# Mutating a nanobody against a SirB1 domain protein

The starting design was a 121-residue nanobody modelled against a SirB1 N-terminal domain-containing protein from Cyanophyceae.

Target sequence: MNNPLEQFSVEIDRSDRDINLTKAALYISQIEYPDLDIDRYLNILDEMAAEVAKKLPATHYPLKVIQTINHYLYTELNFHGNEIDYYNPANSLLSDVIDRRTGIPITLAVVYLEIAKRIDFPMVGIGMPGHFLIRPNFKDAGIFVDAFSAGEVLFAEDCRQKLIHIYQQDIPFLPPELLQPVTNRQILLRILNNLQANYLNQVDFDRAYVIKQWIEIVGLQS

Starting nanobody: EVQLLESGGGLVQPGGSLRLSCAASGFNPNVLLLSWVRQAPGKGPEWVSGIAKKSGRTYYADSVKGRFTISRDNSKNTLYLQMNSLRAEDTAVYYCARFPSVYDYGPPGYRGQGTLVTVSS

Folding the sequences together gives this model.
Amino acid sequence: MNNPLEQFSVEIDRSDRDINLTKAALYISQIEYPDLDIDRYLNILDEMAAEVAKKLPATHYPLKVIQTINHYLYTELNFHGNEIDYYNPANSLLSDVIDRRTGIPITLAVVYLEIAKRIDFPMVGIGMPGHFLIRPNFKDAGIFVDAFSAGEVLFAEDCRQKLIHIYQQDIPFLPPELLQPVTNRQILLRILNNLQANYLNQVDFDRAYVIKQWIEIVGLQS
Amino acid sequence: EVQLLESGGGLVQPGGSLRLSCAASGFNPNVLLLSWVRQAPGKGPEWVSGIAKKSGRTYYADSVKGRFTISRDNSKNTLYLQMNSLRAEDTAVYYCARFPSVYDYGPPGYRGQGTLVTVSS
Repeated sequence: MNNPLEQFSVEIDRSDRDINLTKAALYISQIEYPDLDIDRYLNILDEMAAEVAKKLPATHYPLKVIQTINHYLYTELNFHGNEIDYYNPANSLLSDVIDRRTGIPITLAVVYLEIAKRIDFPMVGIGMPGHFLIRPNFKDAGIFVDAFSAGEVLFAEDCRQKLIHIYQQDIPFLPPELLQPVTNRQILLRILNNLQANYLNQVDFDRAYVIKQWIEIVGLQS
Repeated sequence: EVQLLESGGGLVQPGGSLRLSCAASGFNPNVLLLSWVRQAPGKGPEWVSGIAKKSGRTYYADSVKGRFTISRDNSKNTLYLQMNSLRAEDTAVYYCARFPSVYDYGPPGYRGQGTLVTVSS
């Protein structure tokens, strides 16, 4: 039997662009589900991307591609943000997110990013505090996508309004540091931090301690 | 586990100066922006100033620009707000706050309990 922490460590030791984000996130799921079939979930994402590819318009304007992904994920498959049970650790475990079709901003963003990658529409994660976003990976795209809110297209002002709502304070402008692209390691670290915080909130110190060990492994690679 | 503790508030006359401090306990390597937020009696929170952790770039609300200076001491894990030319309308509870990139919600302890500044003759 393979050790999921050892497999995770090997994966994140790669150069960041060579990291298989889906595999790494599924190793995190194996903390809860030791016998989880990784290849099954890779195949599900491949099939989802194949279905999206069949539906792409002849002209791949970015907003048209985003609309196609959004319709498939949020209308046909009924993916949605888990507003009712937001702090459930299952929302941070990619296998549960795929099976249940619900999660938090970053895990829904991973599903979105991995579909987009497979259809040759690369996107990048945006590490906005309190609410992970994504955007098309080209200069001056000018838009963000909120995977938690059914792929809603946002401008910078919309992002500022979300920050005001999350932090309950007036924020008169948006420092560009709050909308920076993130690496695969940063995505994985954020998933682990969310998961640890959820276990601490549940007073599950044993699981929180296990997650701490995984967080430290990512920190050593940075 | 990260706790933020503000200090340095007090009673000061108009035109006076105060220096606020914010000590962080615990480790928090993934903070993008450190800031000061204030809340006057009966009003909502108002963002005052910010400093980017990596670049050191500073930001100020128009109401304090030219009078307040944000700074930090990384060796002491401490954030400062130098407040000069104080006015009655600067009376508020002042909080330090952090904006980390490591959560999909406001983290526990993202701001402290605050320190009261009263500007009055």

All structures and effects on binding were computational predictions, not measurements. Residues are numbered sequentially along each chain, without an antibody numbering scheme.

The nanobody's CDR3 lay against target loop residues Y86, Y87, P129 and G130 and helical residues including Y167, R190 and N194. CDR1 touched target P129 and L178, while CDR2 gathered around target E177. Framework residues P45 and W47 formed backbone hydrogen bonds with target D170.

Each candidate was made from, and compared with, the best design so far, called the parent sequence.

## 1. S101H

S101H was expected to weaken binding. In CDR3, the backbone of S101 had hydrogen-bonded to target R190. With histidine, the nanobody could not be placed reliably, so crowding by the larger ring was only a possible explanation.

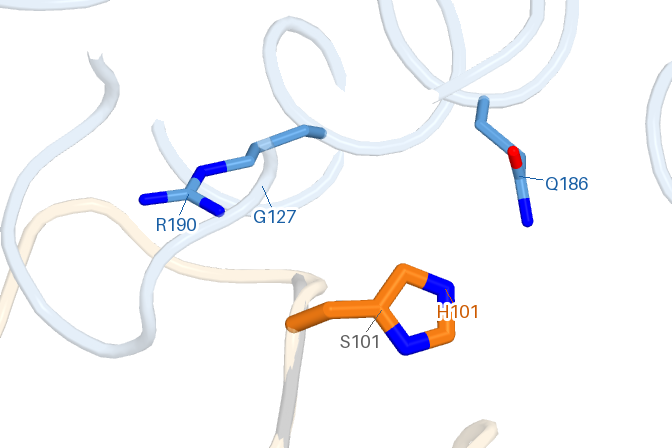
S101H near target G127, Q186 and R190, with the old side chain gray, the new one orange and target residues blue. The close-ups each come from a single predicted structure, whose polar contacts are dashed; the text goes by what most predictions agree on, which may be fewer bonds.

## 2. S101N

With S101N, predicted binding got worse. Asparagine kept the backbone bond to target R190 and reached G127. Elsewhere, binder P107 met target Y167, but binder Y105 lost target Y86. Both replacements were larger than serine, suggesting that this position suited a small side chain.

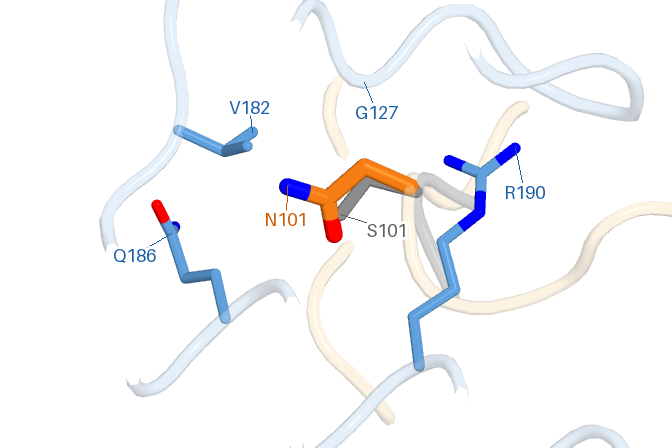
S101N beside target G127, V182, Q186 and R190.

## 3. G106P

Following G106P, the nanobody was predicted to bind more strongly. The CDR3 glycine had only grazed target I166 and Y167, whereas proline rested against both. Binder V102 also gained contact with target L189, and binder D104 with target I104. The ring probably supplied nonpolar surface while restraining the loop. This candidate became the parent sequence.

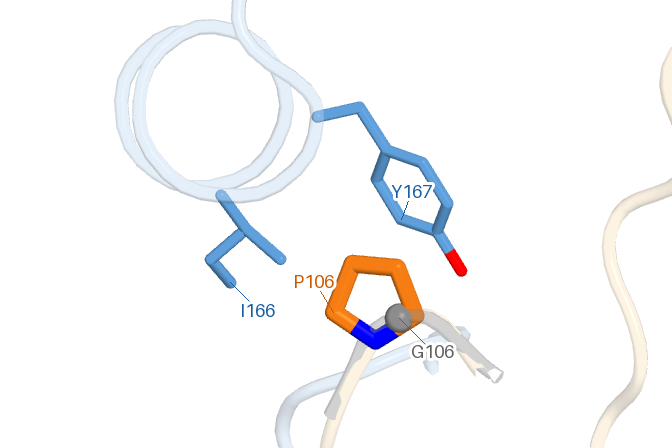
G106P beside target I166 and Y167.

## 4. S55H and Y59L

S55H with Y59L rendered the modelled nanobody a weaker binder than the parent sequence. In CDR2, S55 had only brushed target E177, and histidine found no lasting partner. Leucine at 59 retained target F173 and P175 but lost the tyrosine's packing against P176 and E177 and its hydrogen bond to E177. That loss was a plausible cause, although neither mutation was tested alone.

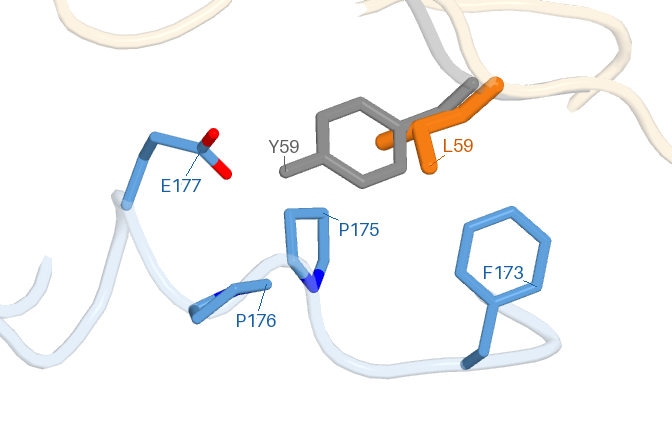
Y59L beside target F173, P175, P176 and E177.

## 5. D104H

D104H greatly reduced predicted affinity. The CDR3 aspartate had formed a salt bridge with target R190 and hydrogen bonds to N194 and the backbone of I106 and F132. Histidine still touched target Y86 and N194 but lost the rest of this network, and binder Y103 lost its backbone bond to target G130. A compact carboxylate can pair with arginine while accepting bonds from backbone amides, a role that a bulkier, mostly neutral ring apparently could not fill.

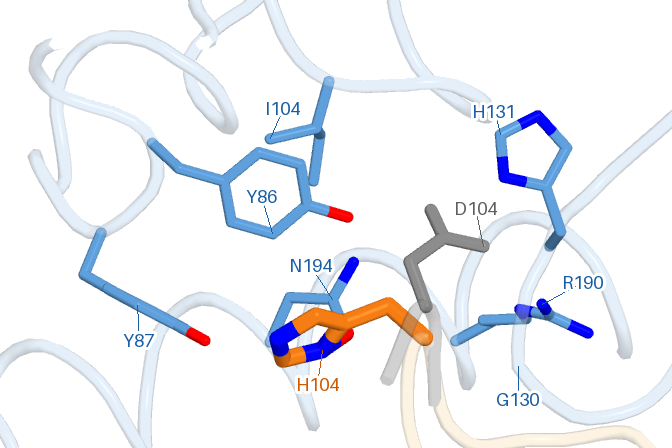
D104H among target Y86, Y87, I104, G130, R190 and N194.

## 6. Y59L and D104L

Y59L with D104L was expected to weaken binding severely. No dependable arrangement of the complex emerged, leaving the new contacts unknown. Leucine side chains could supply neither the hydrogen bond from binder Y59 to target E177 nor the salt bridge from binder D104 to target R190, so both mutations may have contributed.

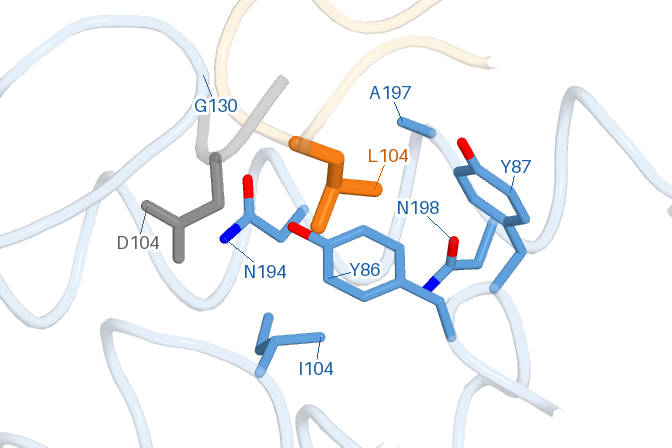
D104L among target Y86, Y87, I104, G130 and N194.

## 7. D104G and Y105R

When it came to D104G with Y105R, predicted binding got far worse. Binder Y105 had lain against target Y86 and Y87, with its backbone bonded to G130, but the mutant's placement was uncertain. The pair removed a carboxylate and an aromatic ring while adding positive charge to a loop facing target R190. Any of these changes could have mattered.

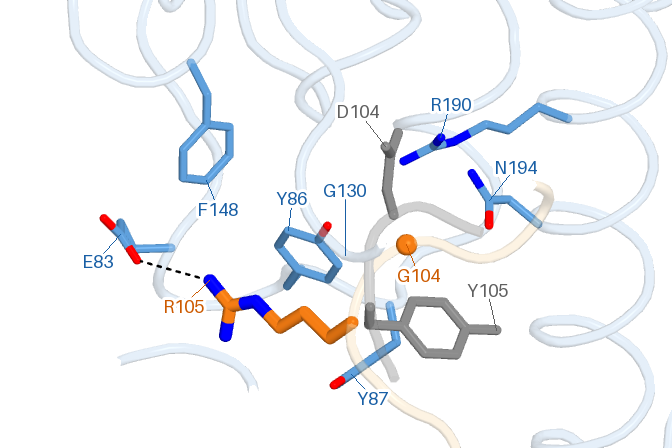
D104G and Y105R with target Y86, Y87, G130, R190 and N194.

## 8. V102L

Following V102L, the nanobody was predicted to bind about as strongly as before. Leucine touched target L189 and N193 just as valine had, so this CDR3 position seemed to tolerate either aliphatic side chain. The parent sequence still carried only G106P.

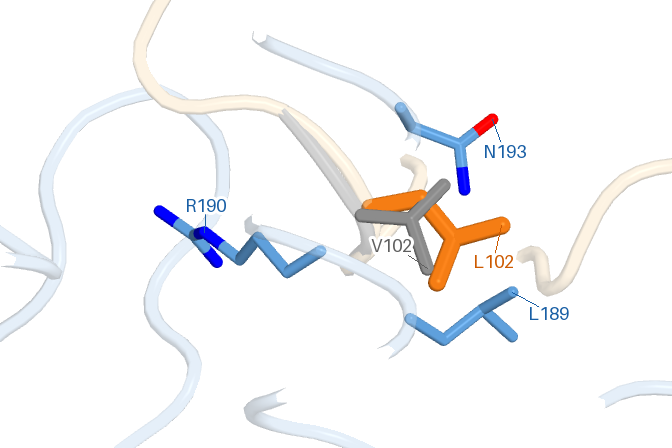
V102L beside target L189, R190 and N193.

## 9. Y59F and Y110L

Y59F with Y110L made the modelled nanobody a much weaker binder than the parent sequence. Lacking the hydroxyl, F59 kept target F173 and P175 but lost P176 and E177, including the hydrogen bond. In CDR3, L110 still met target Y167. Binder F99 gained target I171, while the contacts with target L189 and I104 that had accompanied G106P disappeared. The cost could not be divided between the mutations.

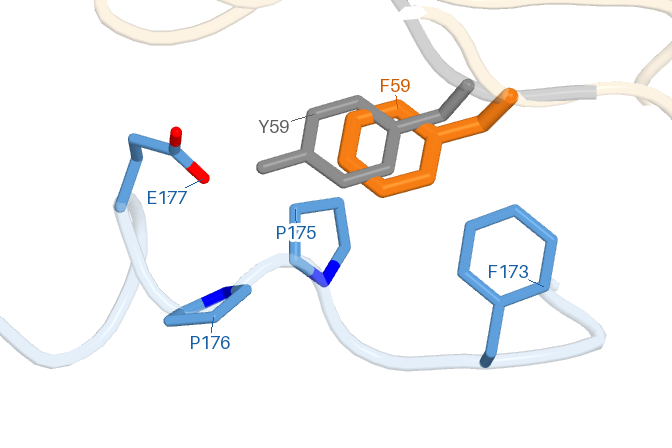
Y59F beside target F173, P175, P176 and E177.

## 10. Y110R

Y110R sharply lowered computed affinity. Tyrosine had leaned on target Y167, whereas arginine made no persistent contact. The contacts with target L189 and I104 vanished again, although binder F99 reached target I171 and binder Y105 reached target A197. A flexible, charged side chain appeared to be a poor substitute for the aromatic ring.

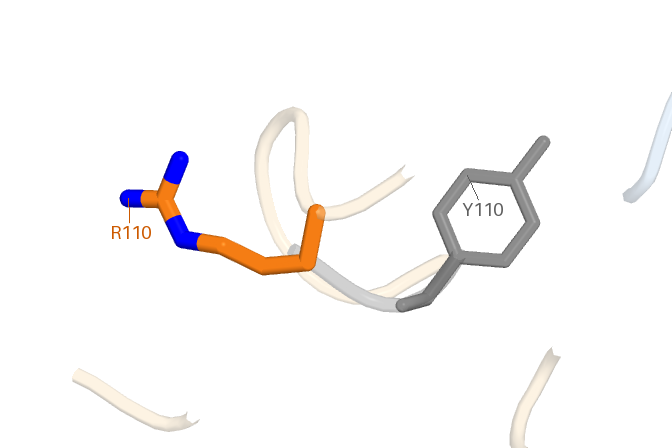
Y110R, with the old binder laid onto the new pose and no target residue near enough to draw.

## 11. Y110V

Y110V was expected to weaken binding greatly. Valine still touched target Y167, and the contacts with target I171 and A197 appeared here too. However, framework V37 lost target Q169, and binder P45 and W47 lost their backbone bonds to target D170. Merely touching Y167 thus seemed insufficient; the full tyrosine may have helped position the wider interface.

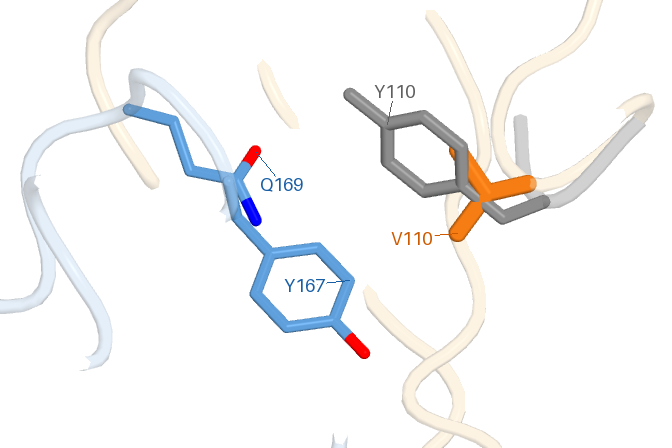
Y110V beside target Y167 and Q169.

## 12. A52Y and P106N

For A52Y with P106N, predicted binding became far worse. Binder A52 had sat against target E177, and binder P106 against target I166 and Y167. The new complex was too uncertain to interpret. Tyrosine might have crowded CDR2, and asparagine might have forfeited proline's packing and rigidity, but these effects were not separated.

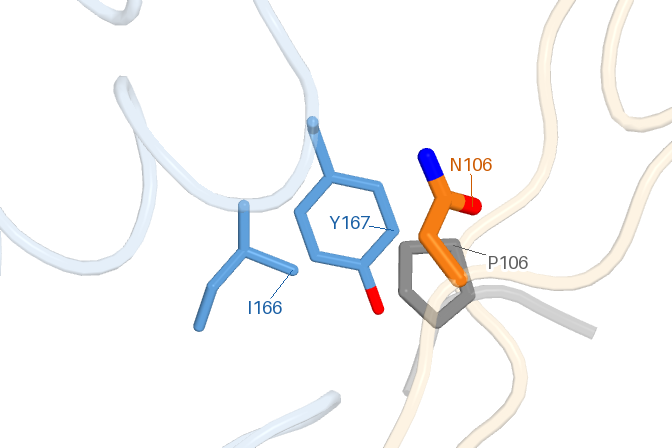
P106N beside target I166 and Y167.

## 13. K53V and V102L

Following K53V and V102L, the nanobody was predicted to bind more tightly. Neither lysine nor valine at CDR2 position 53 engaged the target consistently. Binder L102 retained target L189 and N193, and binder F99 gained target I171. Because V102L alone had changed little, the gain pointed to K53V or the combination, though the contacts offered no clear mechanism. Both mutations joined G106P in the parent sequence.

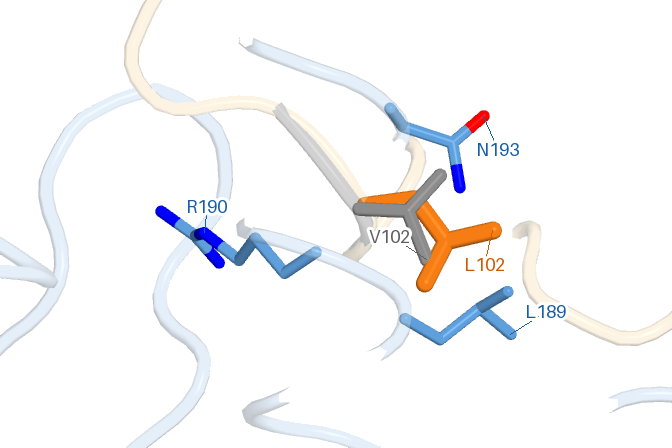
V102L with target L189, R190 and N193.

## 14. P100D

P100D rendered the modelled nanobody a stronger binder than the parent sequence. The CDR3 proline had skimmed target P129 and Y167, and aspartate touched G127 and P129 just as lightly. Binder S101 gained packing against target G127, while binder F99 lost target I171 and binder L102 lost target N193. Releasing proline's backbone constraint may have let the loop resettle, but the contacts alone did not explain the gain. P100D was carried forward.

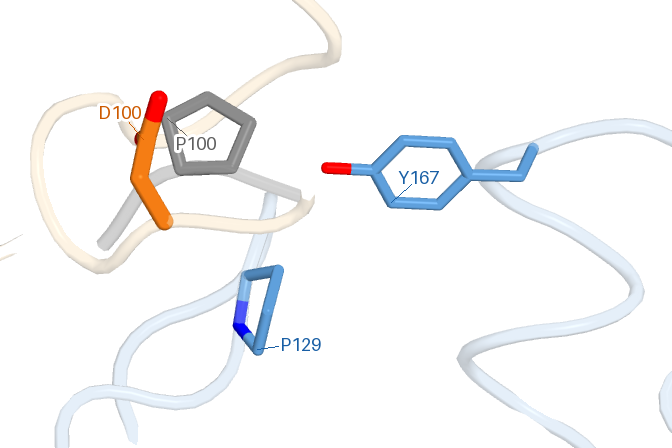
P100D beside target P129 and Y167.

## 15. N28T and N30G

N28T with N30G left predicted affinity about the same. In CDR1, neither residue at position 28 held a regular target contact, and glycine at 30 gave up a hydrogen bond to target Q186. Binder Y59 also slipped off target P176. These contacts were perhaps minor, or their loss was offset. Neither mutation was kept.

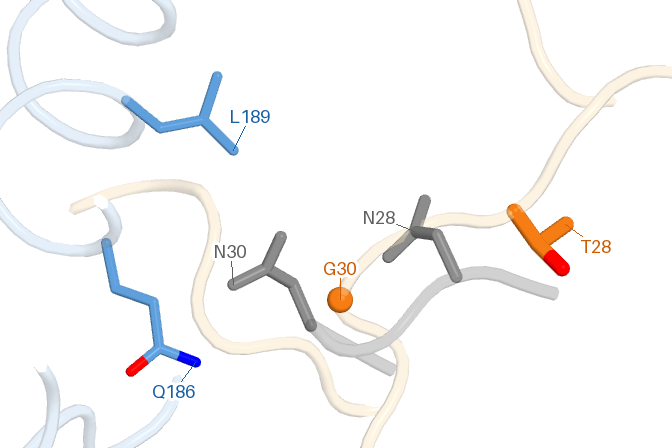
N28T and N30G with target Q186 and L189.

## What the target favored

The best design was candidate 14, carrying K53V, P100D, V102L and G106P. It had a confidently modelled interface and was predicted to bind far better than the start.

Final nanobody: EVQLLESGGGLVQPGGSLRLSCAASGFNPNVLLLSWVRQAPGKGPEWVSGIAVKSGRTYYADSVKGRFTISRDNSKNTLYLQMNSLRAEDTAVYYCARFDSLYDYPPPGYRGQGTLVTVSS

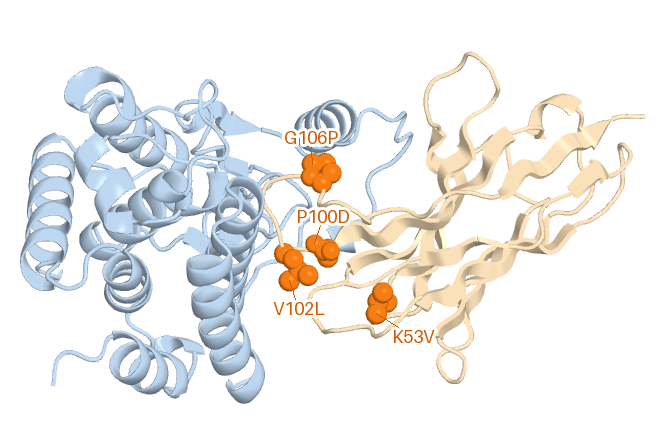
The final complex, with the target pale blue, the binder pale orange and side chains that differ from the start as orange spheres.

The predictions favored an interface centered on CDR3, with aspartate at 104 to meet target R190 and nearby backbone, proline at 106 against target I166 and Y167, and tyrosine at 110 beside target Y167. They preferred a small serine at 101 and accepted valine or leucine at 102. Aspartate at 100 and valine at 53, the latter tested only with L102, were favored for less evident reasons.

The best model also kept the backbone bonds from binder Y103 and Y105 to target G130, those from the framework to target D170, and the hydrogen bond from binder Y59 to target E177. Every candidate that replaced Y59 fared worse, though each carried another mutation. Above all, the predictions argued against removing the carboxylate at binder position 104 or the aromatic ring at 110 and, less strongly, against adding bulk at 101.